A protein surface made of strands, loops and neighboring helices poses a mixed chemical problem. Charged side chains and backbone groups need polar partners to replace the water they lose on binding, while the nonpolar patches between them need a close fit. The target here, a glutaredoxin from Tautonia, presented such a surface to a nanobody.

Target sequence: MRLPLLSRLLAPRARADHLVVTVYSRAECSCCDRARAVIEPRRLRHGFRVEVVDVDADPALAEAYGGLVPVVSVDGKVRFRGEVDPALLDRLLEAEADRKTHIQASS

Starting nanobody: QLQLVESGGGLVQAGGSMRLSCAASRNFHIPLGGWHRQAPGKQRELVAKISHSATFAADSVKGRFTISRDNTKNTVYLQMNSLKVEDTAVYYCAAYDGFEFDAYWGQGTQVTVSS

Folding the sequences together gives this model.
């Protein structure tokens, strides 16, 4: 079922300013650059923070992520490797915006 | 299995300061760490969280509490200044290891702020 175009224009913005998106990257990494290019418009739209972490600056990060960059996590949980699917990122950000408006007990 | 151990809680007078520590049980780089609290009769709430460089604090503690980390000790800290009676709660450390969707939790440490 499709929403009417006017209804989409009036829908509340999905804000996610409580999130930190971390891009594990290294110097001269075109795939990392492409991942960041997918993320940046979403940052502007949803308000989350982006931190870019050079895995080569920390031996523990190089061991954990160095062969896998780009690795993209959302609040510490790895969600993408290699590239960022824009549709999957959009769905994730919408779900996290909804979670912000509900109290959720962790266990 | 990762274990988190909180320390530093206790009794403090209003206006005072206290520092909580959360040490991980193994040499483990924490992508995201945090502190939550639960006052009697209330739900557990986020107090602050820290990634590699970004920090967040709940509005109720912003400007008073500072979260930090020392990766060489696998430890996350919560510096609590200008404490108020309403900050009285059990404080829980939480951490994500990047692969599990649920956080690991510590056992909790009591913070009691007297007027």
């Amino acid at each position: 079922m499709r929403l009417p175009l006017l209804s989409r224009l009036l829908a509340p913005r999905a804000r996610a300013d409580h999130l930190v998106v971390t891009v594990y990257s290294r110097a001269e990494c075109s795939c990392c650059d492409r991942a960041r290019a997918v993320i940046e418009p979403r940052r502007l739209r949803h308000g989350f923070r982006v931190e870019v972490v050079d895995v080569d600056a920390d031996p523990a990060l190089a061991e954990a992520y160095g062969g896998l960059v780009p690795v993209v996590s959302v609040d510490g949980k790895v969600r993408f490797r290699g590239e960022v699917d824009p549709a999957l990122l959009d769905r994730l950000l919408e779900a996290e915006a909804d979670r912000k408006t509900h109290i959720q007990a962790s266990s | 299995q990762l274990q988190l151990v909180e320390s530093g809680g206790g009794l403090v007078q209003a206006g005072g300061s206290m520092r909580l520590s959360c040490a991980a049980s193994r040499n483990f780089h924490i992508p995201l760490g945090g502190w939550h609290r639960q006052a009697p009769g209330k739900q557990r709430e986020l107090v602050a969280k820290i990634s590699h460089s970004a920090t967040f604090a709940a509005d109720s503690v912003k400007g008073r509490f500072t979260i930090s980390r020392d990766n060489t000790k696998n430890t996350v800290y919560l510096q609590m200044n200008s404490l108020k009676v309403e900050d009285t709660a059990v404080y829980y450390c939480a951490a994500y290891d990047g692969f599990e969707f649920d956080a690991y939790w510590g056992q909790g440490t009591q913070v009691t702020v007297s007027s």

All structures were computed models, and every outcome was predicted from them rather than measured. Each design was compared with the parent sequence, meaning the best one up to that point, and mutations were always in the binder.

The first design changed P to I at position 31 in CDR1 and F to Y at position 56 in CDR2. The calculation favored the pair, and it became the parent sequence. I31 rested against target G76, which proline had only grazed, while Y56 kept the contact with target H18 and added D17 and R49. Binder S51 also gained a hydrogen bond to target T22. Either mutation could have been responsible.

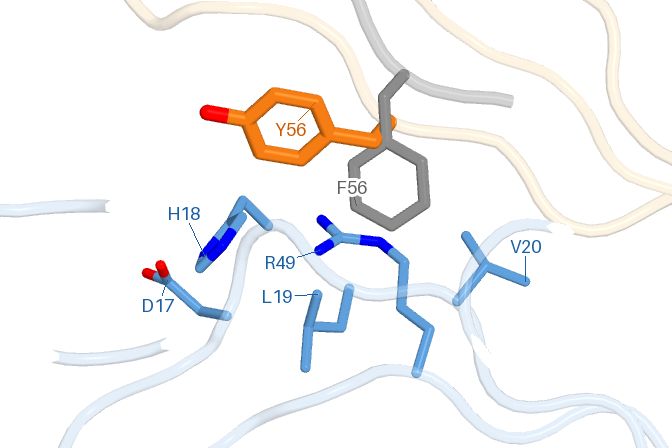
F to Y at position 56 near target D17, H18 and R49, with the old side chain gray, the new one orange and target residues blue. In every panel, a dashed line is a polar contact in that particular model; the text goes by what most predictions agree on, which may be fewer bonds.

Changing A to I at position 54 in CDR2 strengthened the modelled interaction and was carried forward. Alanine had reached target E51, whereas isoleucine lay across V20, R49, V50 and E51. The larger nonpolar group probably covered this strand surface better, outweighing the loss of hydrogen bonds from its own backbone to target E51 and from binder S51 to target T22.

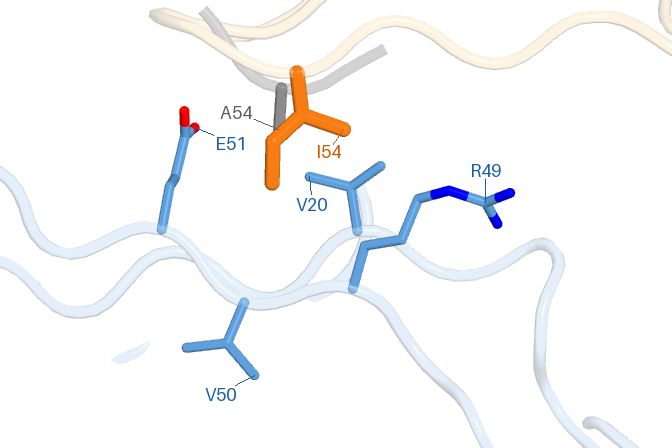
A to I at position 54, with target V20, R49, V50 and E51.

The next design combined H to I at position 52 in CDR2 with Y to T at position 96 in CDR3, for a large predicted loss. Histidine had hydrogen-bonded to target Y24 and, through its backbone, to E51; isoleucine kept only a contact with V53. Threonine still met target G76 but no longer K77. Both sites lost interactions, so the blame could not be divided.

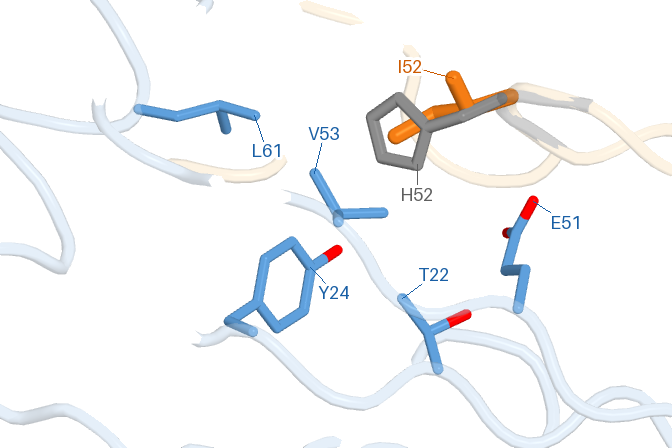
H to I at position 52, beside target Y24, E51, V53 and L61.

Replacing K with Y at position 49 in CDR2 was predicted to be severely damaging. Lysine had formed a salt bridge with target D75 and a hydrogen bond to the backbone of H18. The variant could not be placed reliably on the target, but a neutral, rigid ring would plausibly struggle to replace a flexible, positively charged chain.

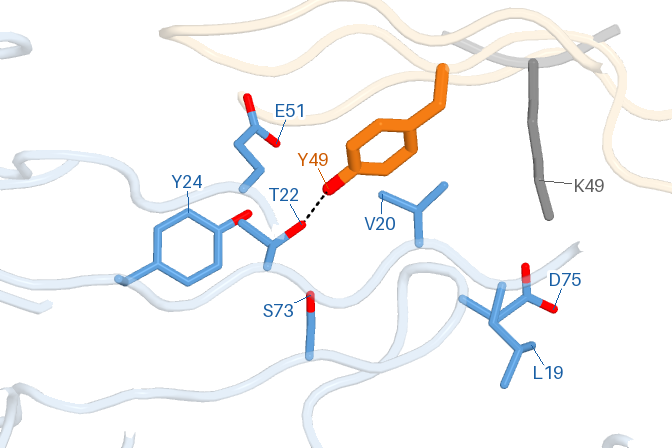
K to Y at position 49, with target V20, T22, S73 and D75.

An F to M mutation at position 101 in CDR3 left the prediction essentially unchanged and was not adopted. Phenylalanine had skimmed target K77, and the new residue made a backbone hydrogen bond to it. CDR1 gained contacts while binder F99 lost target A64, so the changes may have cancelled out.

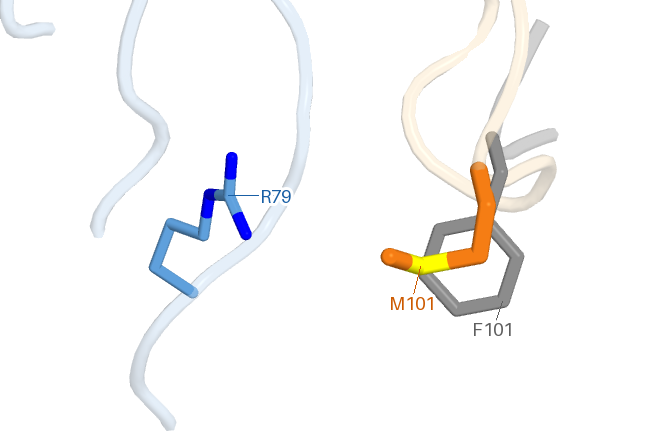
F to M at position 101, near target R79.

S to I at position 53 in CDR2, together with Y to F at position 96, was strongly disfavored by the calculation. I53 kept the backbone hydrogen bond to target E51 but could not make serine's side-chain bond. F96 still lay against target G76 and K77, although the binder shifted. Each mutation removed a hydroxyl, and either removal may have mattered.

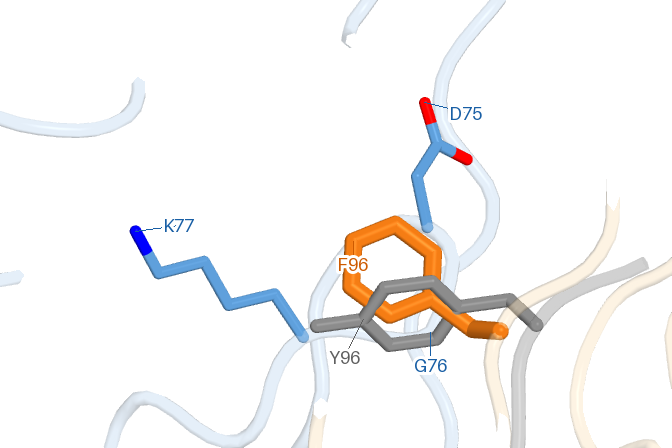
Y to F at position 96, beside target D75, G76 and K77.

Exchanging I for M at position 31 was predicted to be tolerated, without benefit. Methionine settled against target Y65, whereas isoleucine had lightly brushed Y24 and L61 in the parent model. One nonpolar chain seemed as suitable as the other, and isoleucine stayed.

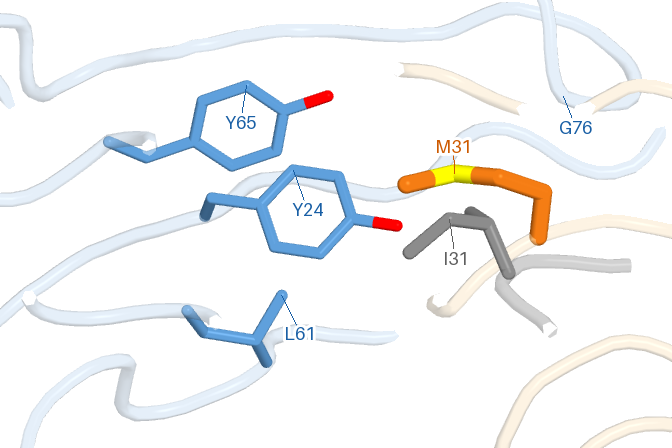
I to M at position 31, among target Y24, L61, Y65 and G76.

With Y to S at position 96 and G to D at position 98, both in CDR3, the modelled interaction became much weaker. Aspartate gained a hydrogen bond to target Y65 and contact with V78, but serine gave up tyrosine's close fit against G76 and K77, and the binder moved. Losing the ring or partly burying a charge could have outweighed the new bond.

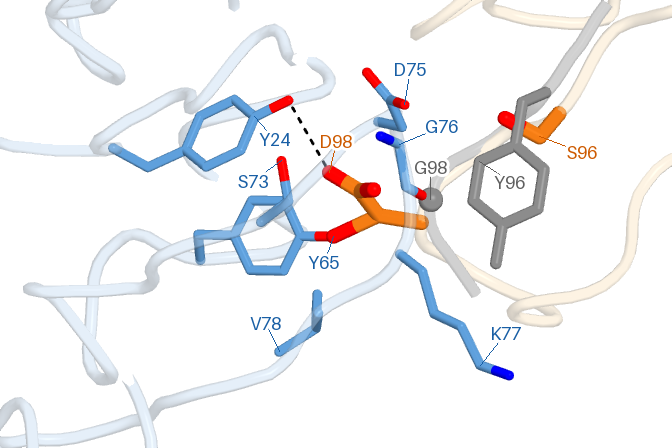
Y to S at position 96 and G to D at position 98, with target Y65, G76, K77 and V78.

Y to V at position 56 and G to Q at position 98 produced a predicted gain, and both entered the parent sequence. Valine kept target R49 but let go of H18. Where glycine had made only glancing contacts, Q98 leaned on target A64 and formed a backbone hydrogen bond to Y65. The binder also shifted, bringing its H36 against target I103. Better engagement of the helix bearing A64 was a plausible cause, though neither mutation was tested alone.

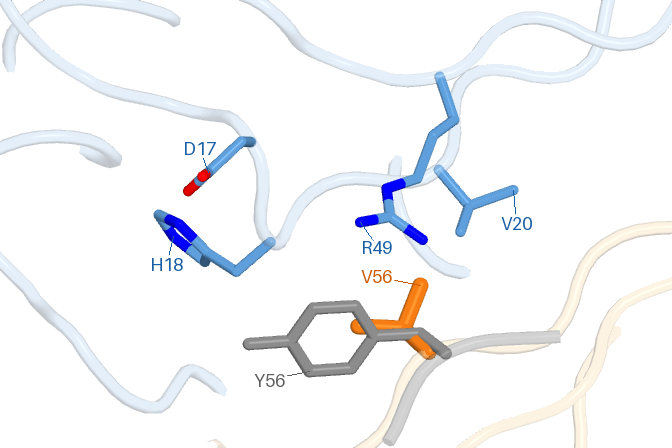
Y to V at position 56, near target D17, H18, V20 and R49.

The calculation strongly disfavored I to Y at position 54. Tyrosine covered the same target residues and even added a hydrogen bond to the backbone of V50. Elsewhere, binder D102 gained a salt bridge with target K77, and binder H36 left target I103. These contacts did not explain so large a loss; the ring may have been too bulky.

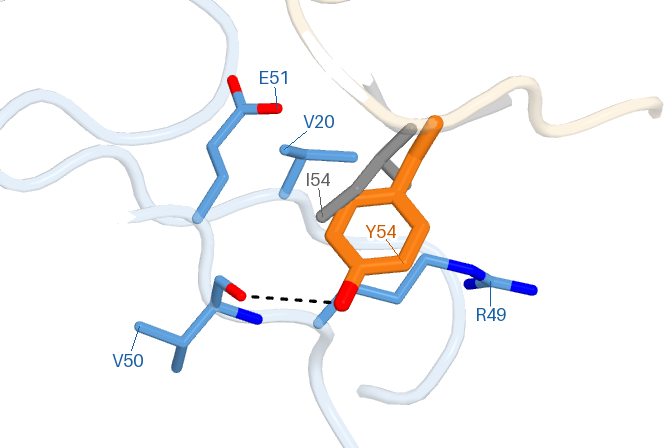
I to Y at position 54, against target V20, R49, V50 and E51.

Pairing S to I at position 53 with D to R at position 102 in CDR3 weakened the modelled interaction. The side-chain hydrogen bond to target E51 disappeared again, and arginine found no stable partner where aspartate had grazed target K77. The recurrence suggested a role for the serine hydroxyl without isolating it.

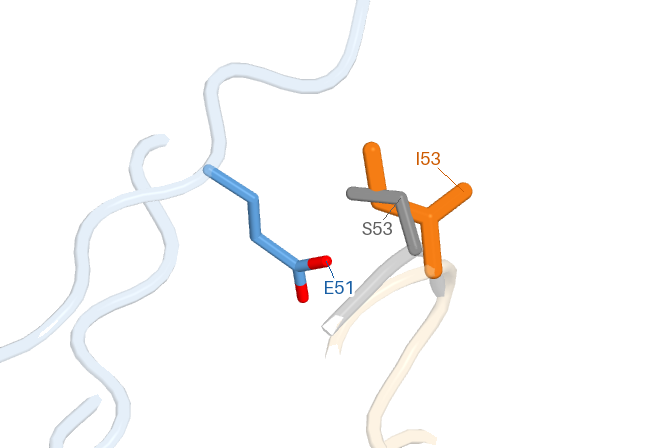
S to I at position 53, beside target E51.

F to D at position 101 brought neither predicted gain nor loss, so the parent sequence stood. Phenylalanine had rested on target K77, and aspartate hardly reached it despite their opposite charges. As the binder shifted, its Q98 met target A60 and its H29 lost a hydrogen bond to target D58. The ring appeared dispensable.

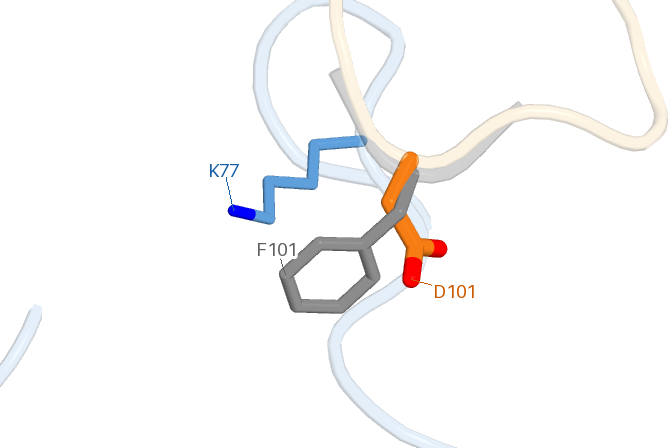
F to D at position 101, next to target K77.

A design with H to Y at position 52 and V to Q at position 56 was predicted to be highly damaging. Tyrosine contacted target V53 and L61 but lacked histidine's hydrogen bond to Y24, while glutamine bonded to the backbone of target H18. The binder shifted, and its H29 lost target D58 and A60. A poor fit of the larger ring was one possible cause.

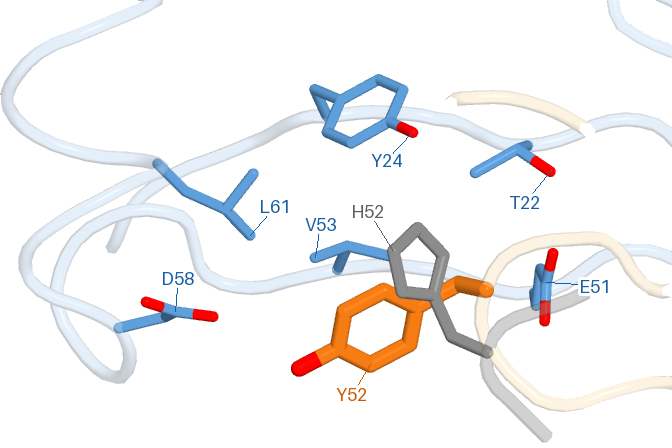
H to Y at position 52, with target Y24, E51, V53 and L61.

L to V at position 32 in CDR1, with Y to F at position 96, gave a large predicted loss. Valine kept target D75 and added G76, and phenylalanine retained D75, G76 and K77. Only the contact of binder H36 with target I103 vanished, leaving the result largely unexplained, although Y96 had once more been replaced in a disfavored design.

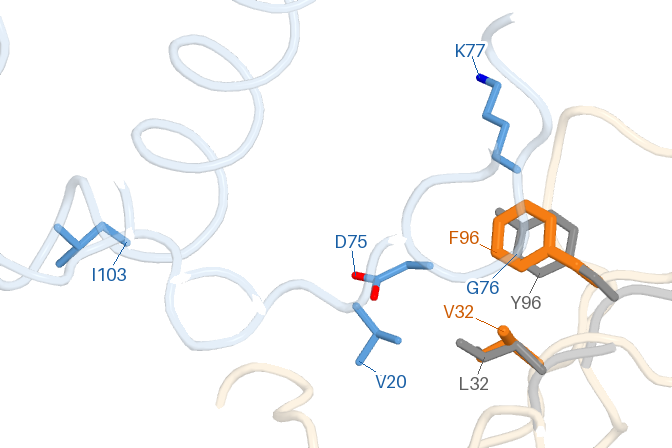
L to V at position 32 and Y to F at position 96, near target D75, G76 and K77.

The modelled interaction weakened sharply with S to N at position 51 in CDR2 and F to T at position 99 in CDR3. Serine had hydrogen-bonded to target E51, and phenylalanine had covered target A64. No dependable arrangement of the complex emerged, so the fate of those contacts was unknown.

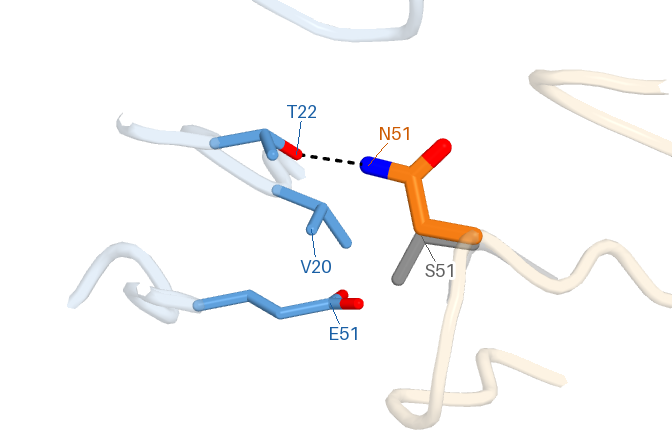
S to N at position 51, with target V20, T22 and E51.

I to G at position 54 was heavily disfavored by the calculation, and the binder's placement became uncertain. Glycine had no side chain to cover target V20 and the strand from R49 to E51, and it may also have loosened CDR2. Taken with alanine and tyrosine, this pointed to a preference for a medium-sized nonpolar group.

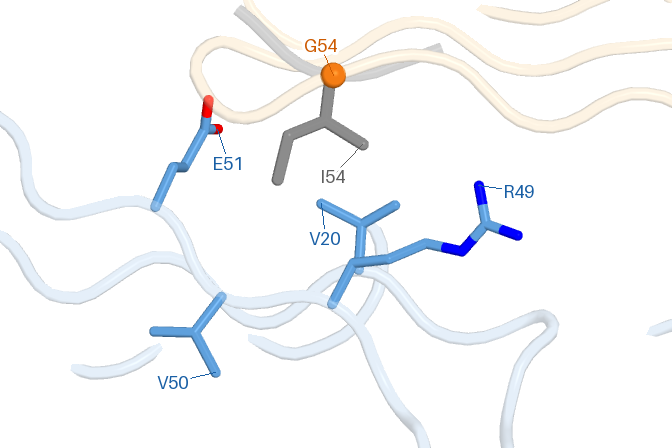
I to G at position 54, laid onto the parent's pose beside target V20, R49, V50 and E51.

H to I at position 29 in CDR1 was predicted to be advantageous and joined the parent sequence. Isoleucine gave up a hydrogen bond to target D58 but stayed against A60, and binder I31 closed onto target Y65 and G76, although binder F99 left target A64. A nonpolar chain may have suited this helix better, since an exposed hydrogen bond often gains little over bonding to water.

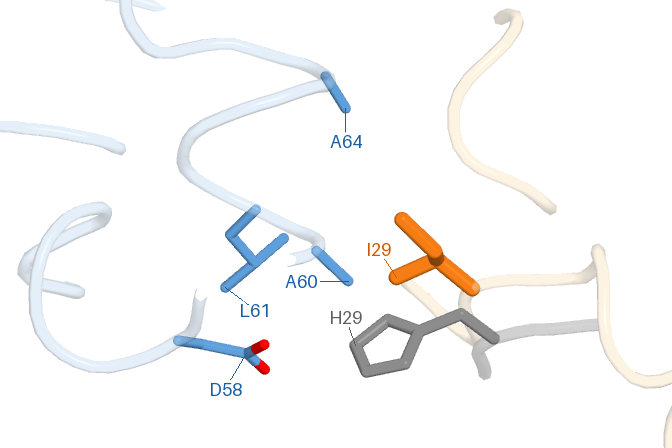
H to I at position 29, near target D58, A60, L61 and A64.

Shortening I to V at position 29 made no appreciable difference to the prediction, and isoleucine was retained. The binder shifted so that valine met target L61 instead of A60, while binder I31 lost target Y65. The helix apparently accepted either branched chain.

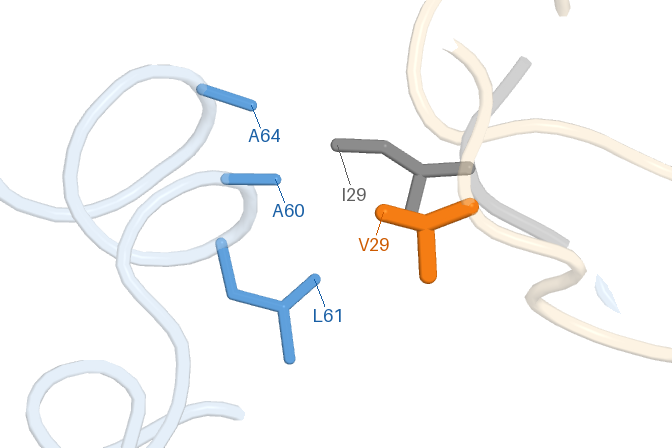
I to V at position 29, beside target A60, L61 and A64.

I to L at position 31 was tolerated in the calculation but offered no advantage. Leucine only skimmed target Y24, Y65 and G76, where isoleucine had sat closely. A new contact between binder I29 and target L61 may have compensated.

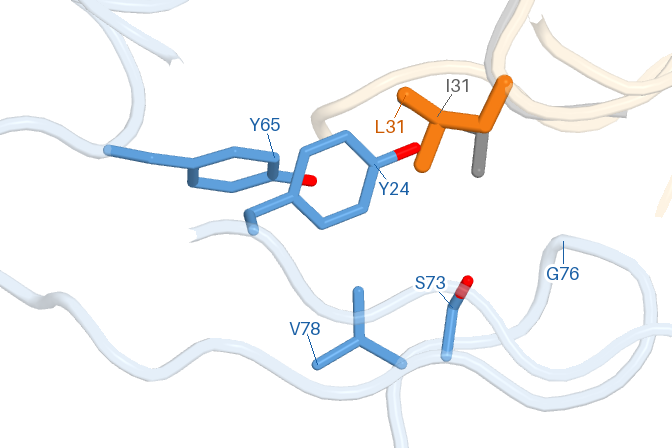
I to L at position 31, among target Y24, Y65, G76 and V78.

The best design overall carried H to I at position 29, P to I at 31, A to I at 54, F to V at 56 and G to Q at 98. It showed a large predicted gain over the start, and its interface was modelled with confidence.

Final nanobody: QLQLVESGGGLVQAGGSMRLSCAASRNFIIILGGWHRQAPGKQRELVAKISHSITVAADSVKGRFTISRDNTKNTVYLQMNSLKVEDTAVYYCAAYDQFEFDAYWGQGTQVTVSS

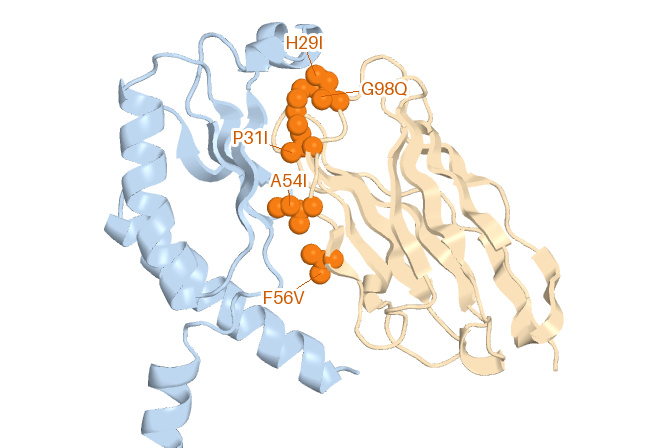
The whole final complex, with the target pale blue, the binder pale orange and side chains that differ from the start as orange spheres.

For this target, the predictions favored a polar anchor in CDR2. Binder K49 paired with target D75 and the H18 backbone, binder S51 and S53 offered hydroxyls to target E51, and binder H52 bonded to target Y24. Beside them, isoleucine at position 54 covered the strand surface and was preferred to both smaller and aromatic residues. Of these positions, only 49 and 54 were tested singly.

Around that anchor, the predictions favored branched nonpolar chains at position 29 and accepted isoleucine, leucine or methionine at 31. They favored V56 and Q98 as a pair, and retention of Y96 against target D75 to K77, although that tyrosine was only ever replaced alongside another mutation. Position 101 was permissive. The changes to avoid, by these predictions, were replacing the anchor's polar groups or Y96 and making position 54 much smaller or larger, even when the model offered a new hydrogen bond in return.